The target is an ester cyclase from Deinococcus malanensis: MTGTLEQTQSMATREFMGRYAQALQGPKTPERLNELIADDTLLRHIAEAEAALPGYTIDVEDLVIEGSKAVLRGRLCGVQRGEFHGVPPTGREVNVPIFVMYDVQNGRITRHWMMLDTLAMMQQLGVVSA

The starting binder is a nanobody, numbered sequentially along its chain: QVQLVESGGGLVQAGGSLRLACIASGRTDSIYYMAWFRQAPGKEREFVAAILRSGSLTYYGESVKGRFTISRDNAKNTVYLQMNRLKPEDTAVYFCAARTRPRTGLLRPEGYDFWGQGTQVTVSS

Predicted structure:
Amino acid sequence: MTGTLEQTQSMATREFMGRYAQALQGPKTPERLNELIADDTLLRHIAEAEAALPGYTIDVEDLVIEGSKAVLRGRLCGVQRGEFHGVPPTGREVNVPIFVMYDVQNGRITRHWMMLDTLAMMQQLGVVSA
Amino acid sequence: QVQLVESGGGLVQAGGSLRLACIASGRTDSIYYMAWFRQAPGKEREFVAAILRSGSLTYYGESVKGRFTISRDNAKNTVYLQMNRLKPEDTAVYFCAARTRPRTGLLRPEGYDFWGQGTQVTVSS
């Protein structure tokens, strides 16, 4: 029973993550994001990232799905045009590793856990020596 | 080094179907995305579809969504583009592309570091 339910959930989670990954490659309007995300913290993080790195993308490198959970391994890519993590705008390119785990329920993300390579980012922004 | 060879192009009537194939050789273990782009005369290369190595993630251009399906056969290092309900507007040279290193622009030509020579698709009305 549990295995059959997980197989059905995994298929639904995979389909959802396809829509989400494509949305991450384009404009991140509130209309599009609210259709995909119920986690207010994630919505806030995306809005902050968009303000600092207008038009940024998440380039997915791996996707692991089990039941209602998905783990995205990829890269955060953009050019810093606004304040980001306390760093004033630099105009520099950011391309850093990111991992995010998502809970997906009823066609929307309800929780997330994110790790980003902050040291690499600060080095790319010129705040920390390589 | 990666080499990409497209096949399956040709002439087809509007409403018809065609299946393109792209065979990768060389350092194929480094490829994590394969994609199709197309270029009509006088226009820039347009994103058509992309697929992650695992096959678990696909992307489509808006003009082809719902009509085209990208898929892969890892045992043959081959990626396919099934094109259904073809329109005269789909007439173009179709290029296979591979992404082997981190880059910006997954849906843009700049996101890909290896390219095939292209295969012509012509859709007559």

The target site combines a helical stretch, from Arg14 to Gln25, with strands carrying Thr57, Asp59 to Leu63, Arg75 and Asn95. All structures and binding effects here are computed predictions, not measurements. Every mutation is in the nanobody, and each design is compared with the best so far, called the reference.

## Design 1: positions 32 and 104

Is this binder improved by tyrosine 32 to asparagine and threonine 104 to glycine?

Result: It appears so; predicted binding improves, and this becomes the reference. In CDR1, Asn32 gives up tyrosine's packing on target Glu61. In CDR3, Thr104 only grazes the target, whereas Gly104 makes a backbone hydrogen bond to target Asp59. Nearby Pro102 gains packing on target Glu61 and a backbone bond to target Asn95, so glycine may let the loop settle closer.

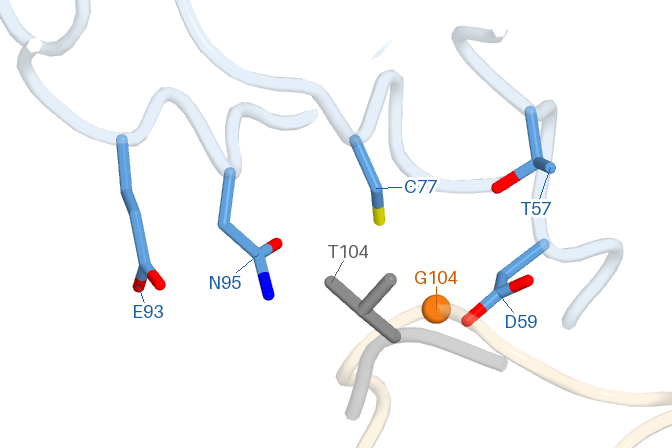
Threonine 104 to glycine near target Asp59, Cys77 and Asn95, with the old side chain gray, the new orange and target residues blue. Here and below, any dashes link polar atoms that lie close in one sampled model; a bond that most other predictions lack is treated as absent in the text.

## Design 2: positions 32 and 59

Do asparagine 32 to methionine and tyrosine 59 to isoleucine improve complementarity with the target?

Result: No, predicted binding worsens. Met32 packs on target Glu61, but in CDR2, Ile59 keeps only target Gln22 and loses Ala21, perhaps lacking the ring's reach. The binder's Pro102 and Arg103 also lose their backbone hydrogen bonds.

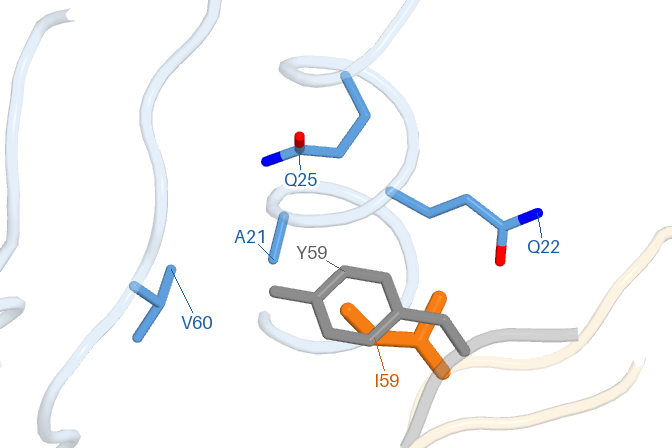
Tyrosine 59 to isoleucine near target Ala21, Gln22 and Gln25.

## Design 3: positions 103 and 107

Do arginine 103 to methionine and leucine 107 to phenylalanine help or hurt?

Result: They hurt predicted binding. Phe107 extends leucine's packing from target Gln25 to Gln22 as well, but CDR3 positions 103 and 104 both lose their backbone bonds to target Asp59. The added packing probably cannot repay that loss.

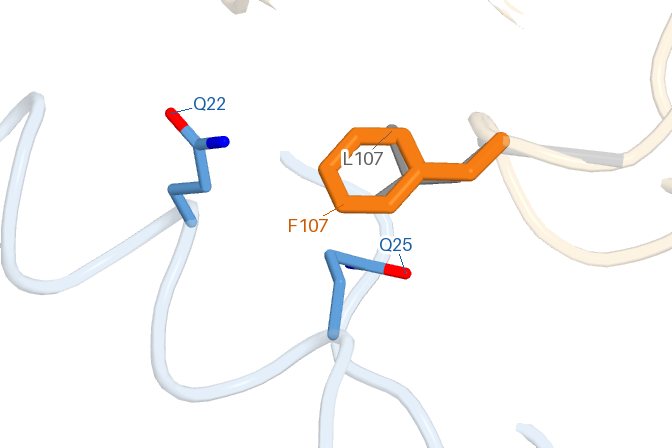
Leucine 107 to phenylalanine beside target Gln22 and Gln25.

## Design 4: positions 33 and 106

Is binding better after tyrosine 33 to phenylalanine and leucine 106 to isoleucine, or not?

Result: Not; it is predicted to be far worse, and the model cannot place the binder reliably. In the reference, Tyr33 hydrogen-bonds to the backbone of target Val60, and Leu106 rests against target Gln25. Phenylalanine lacks the bonding hydroxyl, a plausible cause, though isoleucine may contribute.

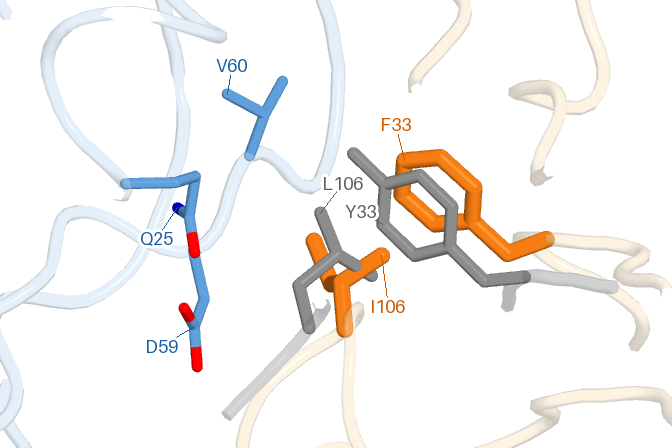
Tyrosine 33 to phenylalanine and leucine 106 to isoleucine, with target Gln25, Asp59 and Val60.

## Design 5: positions 33 and 106

Do tyrosine 33 to tryptophan and leucine 106 to tyrosine make a better binder than the reference?

Result: No, a far poorer one is predicted. Trp33 keeps the bond to target Val60, and Tyr106 still packs on target Gln25. However, the binder's Leu57 and Tyr59 both leave target Ala21, suggesting that the added bulk shifts CDR2.

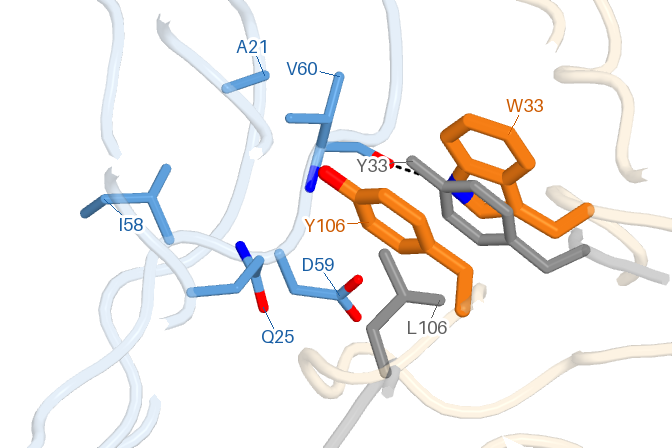
Tyrosine 33 to tryptophan and leucine 106 to tyrosine, with target Ala21, Gln25 and Val60.

## Design 6: positions 32 and 107

Is this binder improved by asparagine 32 to leucine and leucine 107 to asparagine?

Result: It appears not; predicted binding worsens. Leu32, like asparagine, only brushes target Glu61. Asn107 loses leucine's packing on target Gln25, the likelier cost.

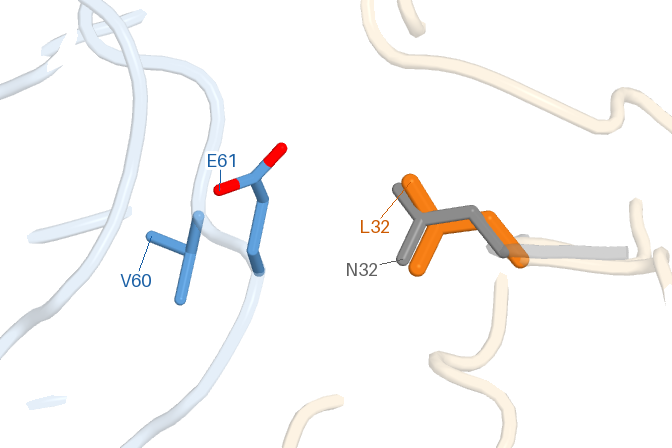
Asparagine 32 to leucine near target Val60 and Glu61.

## Design 7: positions 99 and 104

Do arginine 99 to tyrosine and glycine 104 to lysine improve the fit at the interface?

Result: No, predicted binding falls sharply. Target Asp59 loses both its salt bridge with Arg99, which neutral tyrosine cannot replace, and its bond to the backbone at 104. The binder's Arg103 finds a salt bridge with target Glu93, but Pro102 loses its contacts, suggesting a displaced CDR3.

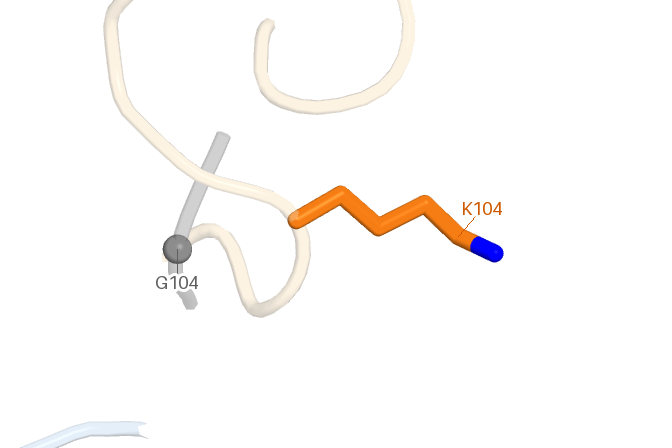
Glycine 104 to lysine, with the old binder laid onto the new pose and no target residue close enough to draw.

## Design 8: positions 59 and 107

Do tyrosine 59 to phenylalanine and leucine 107 to valine help or hurt?

Result: They hurt, in the prediction. Phe59 preserves the ring's packing on target Ala21 and Gln22 and adds Gln25. Val107 loses its hold on target Gln25, probably because it is too short.

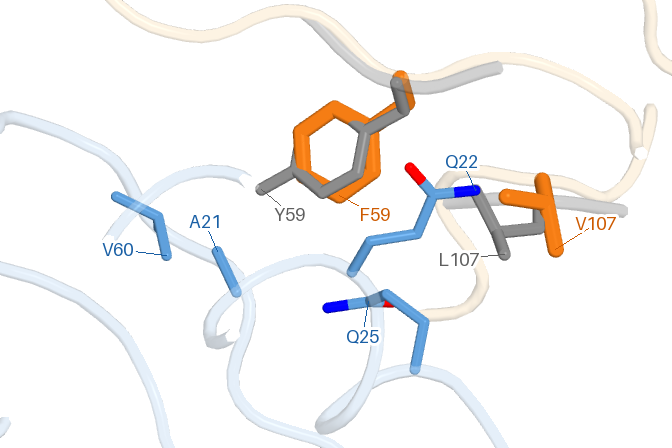
Tyrosine 59 to phenylalanine and leucine 107 to valine, with target Ala21, Gln22 and Gln25.

## Design 9: positions 52 and 56

Is binding better after leucine 52 to arginine and serine 56 to methionine, or not?

Result: Not; predicted binding is much worse. In CDR2, Arg52 trades packing on target Glu61 for a bond to its backbone and a salt bridge with Asp62, while Met56 remains peripheral. The binder's Leu57 leaves target Ala21, and Pro102 and Arg103 lose backbone bonds. The charge pair may come at the expense of the wider fit.

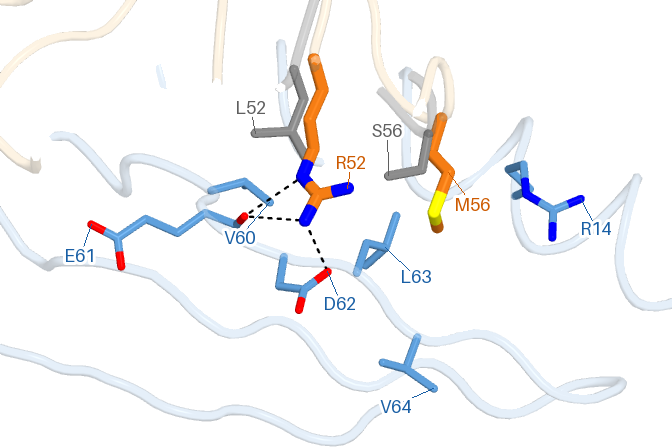
Leucine 52 to arginine and serine 56 to methionine, with target Arg14, Glu61 and Asp62.

## Design 10: positions 57 and 59

Is the version with leucine 57 to lysine and tyrosine 59 to leucine a better binder than the reference?

Result: No, it is predicted to be far poorer, with no dependable binding position. In the reference, Leu57 sits against target Ala21, Val60 and Leu63, a nonpolar patch where lysine's charge is probably costly. Position 59 also loses the ring that covers target Ala21 and Gln22.

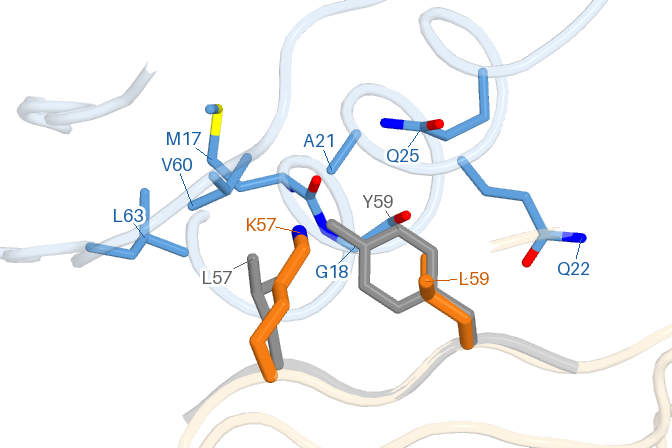
Leucine 57 to lysine and tyrosine 59 to leucine, laid onto the earlier design's pose near target Ala21, Gln22, Val60 and Leu63.

## Design 11: positions 33 and 106

Is this binder improved by tyrosine 33 to tryptophan and leucine 106 to asparagine?

Result: It appears so; predicted binding improves, and this is the new reference. Trp33 retains the bond to target Val60. Position 106 swaps packing on target Gln25 for a backbone hydrogen bond to it, and Leu107 gains target Gln22, although Gly104 loses its bond to target Asp59. Design 5 differs only at 106, so alongside Trp33 the model clearly prefers asparagine to tyrosine there.

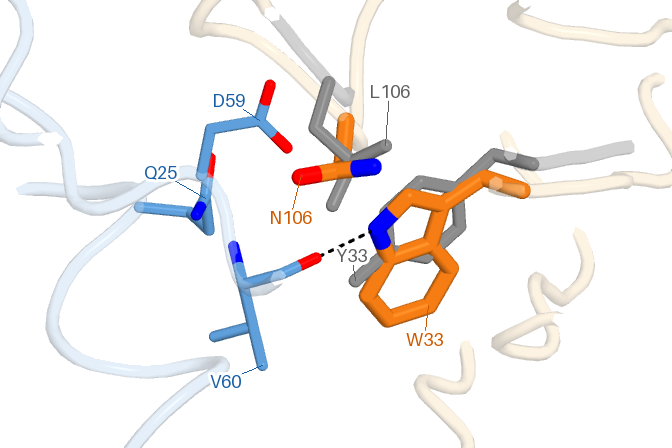
Tyrosine 33 to tryptophan and leucine 106 to asparagine, with target Gln25, Asp59 and Val60.

## Design 12: positions 56 and 57

Do serine 56 to asparagine and leucine 57 to methionine improve complementarity with the target?

Result: Yes, predicted binding improves, and both mutations join the reference. Where serine hardly touches, Asn56 packs on target Arg14 and Leu63 and bonds to the Leu63 backbone. Met57 keeps target Val60 and Leu63 and adds Met17, Gly18 and Ala21; its long, flexible chain seems to span helix and strand. The binder's Asn32 also gains a bond to the target's Val60 backbone.

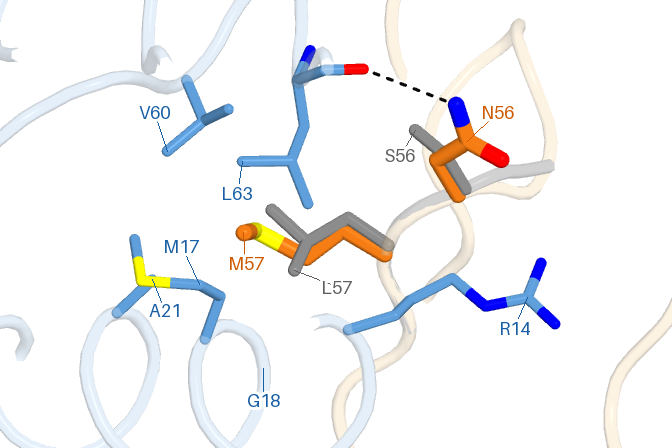
Serine 56 to asparagine and leucine 57 to methionine, with target Arg14, Met17, Ala21 and Leu63.

## Design 13: positions 33 and 104

Do tryptophan 33 to tyrosine and glycine 104 to serine help or hurt?

Result: They hurt predicted binding badly. Tyr33 still bonds to target Val60, and Ser104 newly meets target Cys77. But the binder's Asn32 and Leu52 lose target Val60, and Met57 loses target Gly18. Either mutation could be disturbing the fit.

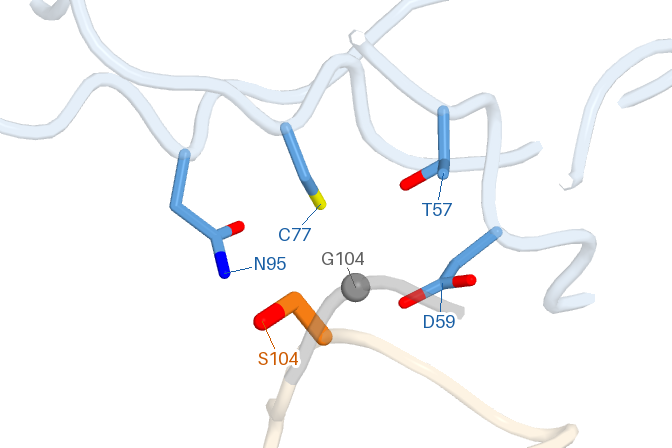
Glycine 104 to serine near target Thr57, Asp59 and Cys77.

## Design 14: positions 32 and 56

Is binding better after asparagine 32 to arginine and asparagine 56 to tyrosine, or not?

Result: Not; it is predicted to be worse. Arg32 gains a salt bridge with target Glu61, and Tyr56 keeps the packing on target Arg14 and Leu63. Yet the asparagines' bonds to the target backbone, at Val60 and Leu63, disappear, and these seem to be worth more.

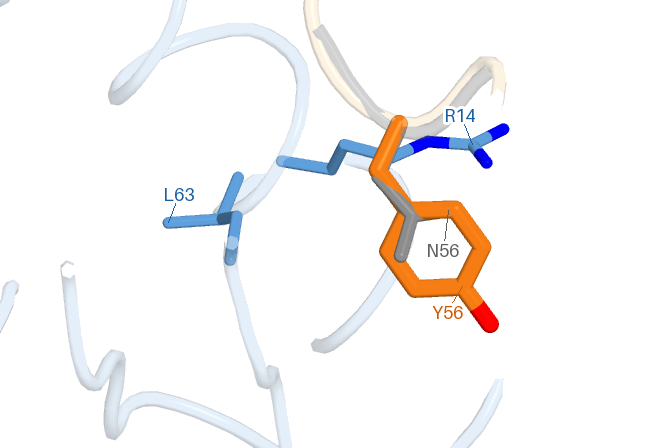
Asparagine 56 to tyrosine beside target Arg14 and Leu63.

## Design 15: positions 102 and 106

Do proline 102 to leucine and asparagine 106 to aspartate give a better binder than the reference?

Result: No, a much poorer one is expected. Leu102 keeps target Arg75 and Asn95 and adds Glu61, while Asp106 still bonds to target Gln25. The contacts do not explain the drop; lost proline rigidity or the new negative charge might.

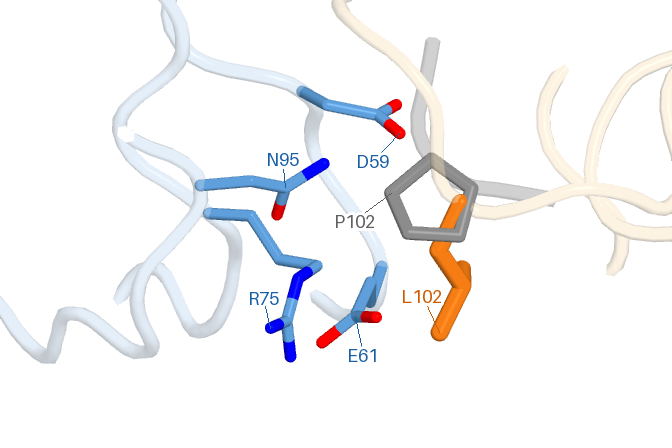
Proline 102 to leucine near target Glu61, Arg75 and Asn95.

## Design 16: positions 55 and 104

Is this binder improved by glycine 55 to phenylalanine and glycine 104 to valine?

Result: It appears not; predicted binding is far worse, and no trustworthy complex emerges. In the reference, Gly55 only skims target Arg14, and Gly104 skims target Gln25 and Thr57. Their value may lie in allowing tight loop turns that larger residues resist.

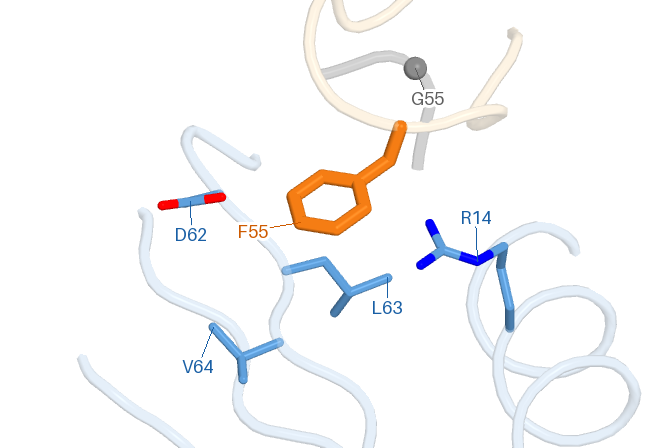
Glycine 55 to phenylalanine near target Arg14, Asp62 and Leu63.

## Design 17: positions 57 and 107

Do methionine 57 to leucine and leucine 107 to histidine improve the fit to the target?

Result: No, predicted binding worsens greatly. Leu57 holds most of its patch but misses target Met17. His107 gives up leucine's packing on target Gln22 and Gln25, so the helix is probably gripped less well at both ends of the site.

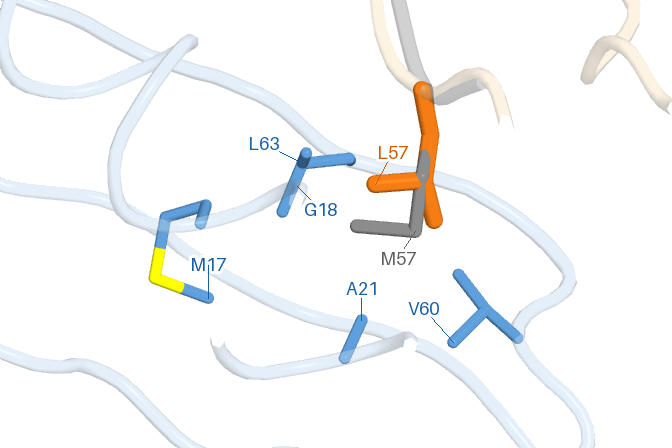
Methionine 57 to leucine among target Met17, Ala21, Val60 and Leu63.

## Design 18: positions 56 and 58

Do asparagine 56 to glycine and threonine 58 to asparagine help or hurt?

Result: They hurt predicted binding. Gly56 makes a backbone bond to target Arg14 but loses asparagine's packing and its bond to target Leu63, the likely cost. Position 58 stays marginal, and the binder's Asn32 loses its bond to target Val60.

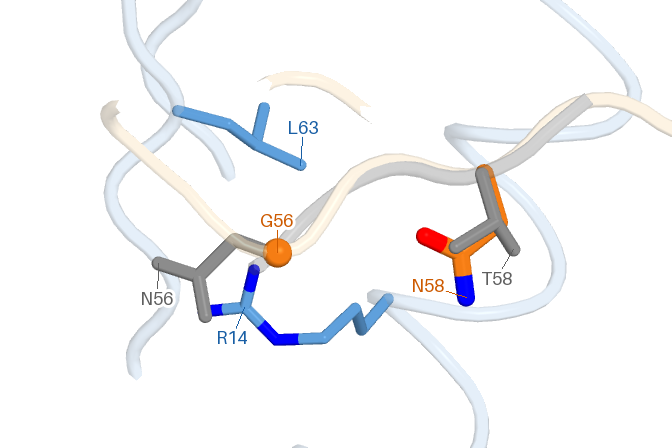
Asparagine 56 to glycine and threonine 58 to asparagine, with target Arg14 and Leu63.

## What this target wants

The best overall is design 12, which carries the mutations of designs 1 and 11 and is predicted to bind far better than the start: QVQLVESGGGLVQAGGSLRLACIASGRTDSINWMAWFRQAPGKEREFVAAILRSGNMTYYGESVKGRFTISRDNAKNTVYLQMNRLKPEDTAVYFCAARTRPRGGNLRPEGYDFWGQGTQVTVSS

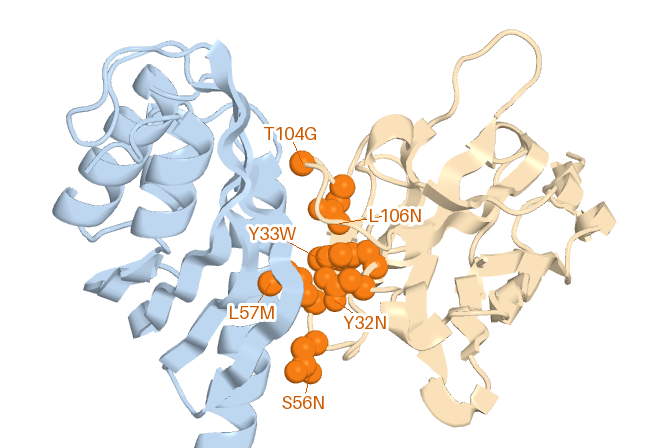
The final complex, with the target pale blue, the binder pale orange and side chains that differ from the start as orange spheres.

Because mutations come in pairs, most individual preferences are inferences. The predictions favor side chains that hydrogen-bond to the target's strand backbone: Asn32 and Trp33 to Val60, and Asn56 to Leu63. They favor nonpolar packing from Leu52 on target Val60 to Asp62, and from a flexible Met57 between helix and strand.

Along the target helix, they favor a ring at binder position 59, leucine at 107, and a compact, neutral Asn106, whose backbone bonds to target Gln25 as that of framework Tyr60 does to target Gln22. Elsewhere in CDR3, they favor Arg99 paired with target Asp59, and Pro102 against target Arg75 and Asn95.

The predictions argue against replacing the glycines at 55 and 104, losing the hydrogen-bond donor at 33, putting charge at 57, adding bulk at 106, and using short or polar residues at 107. They also discourage chasing new salt bridges at the cost of existing backbone bonds and packing.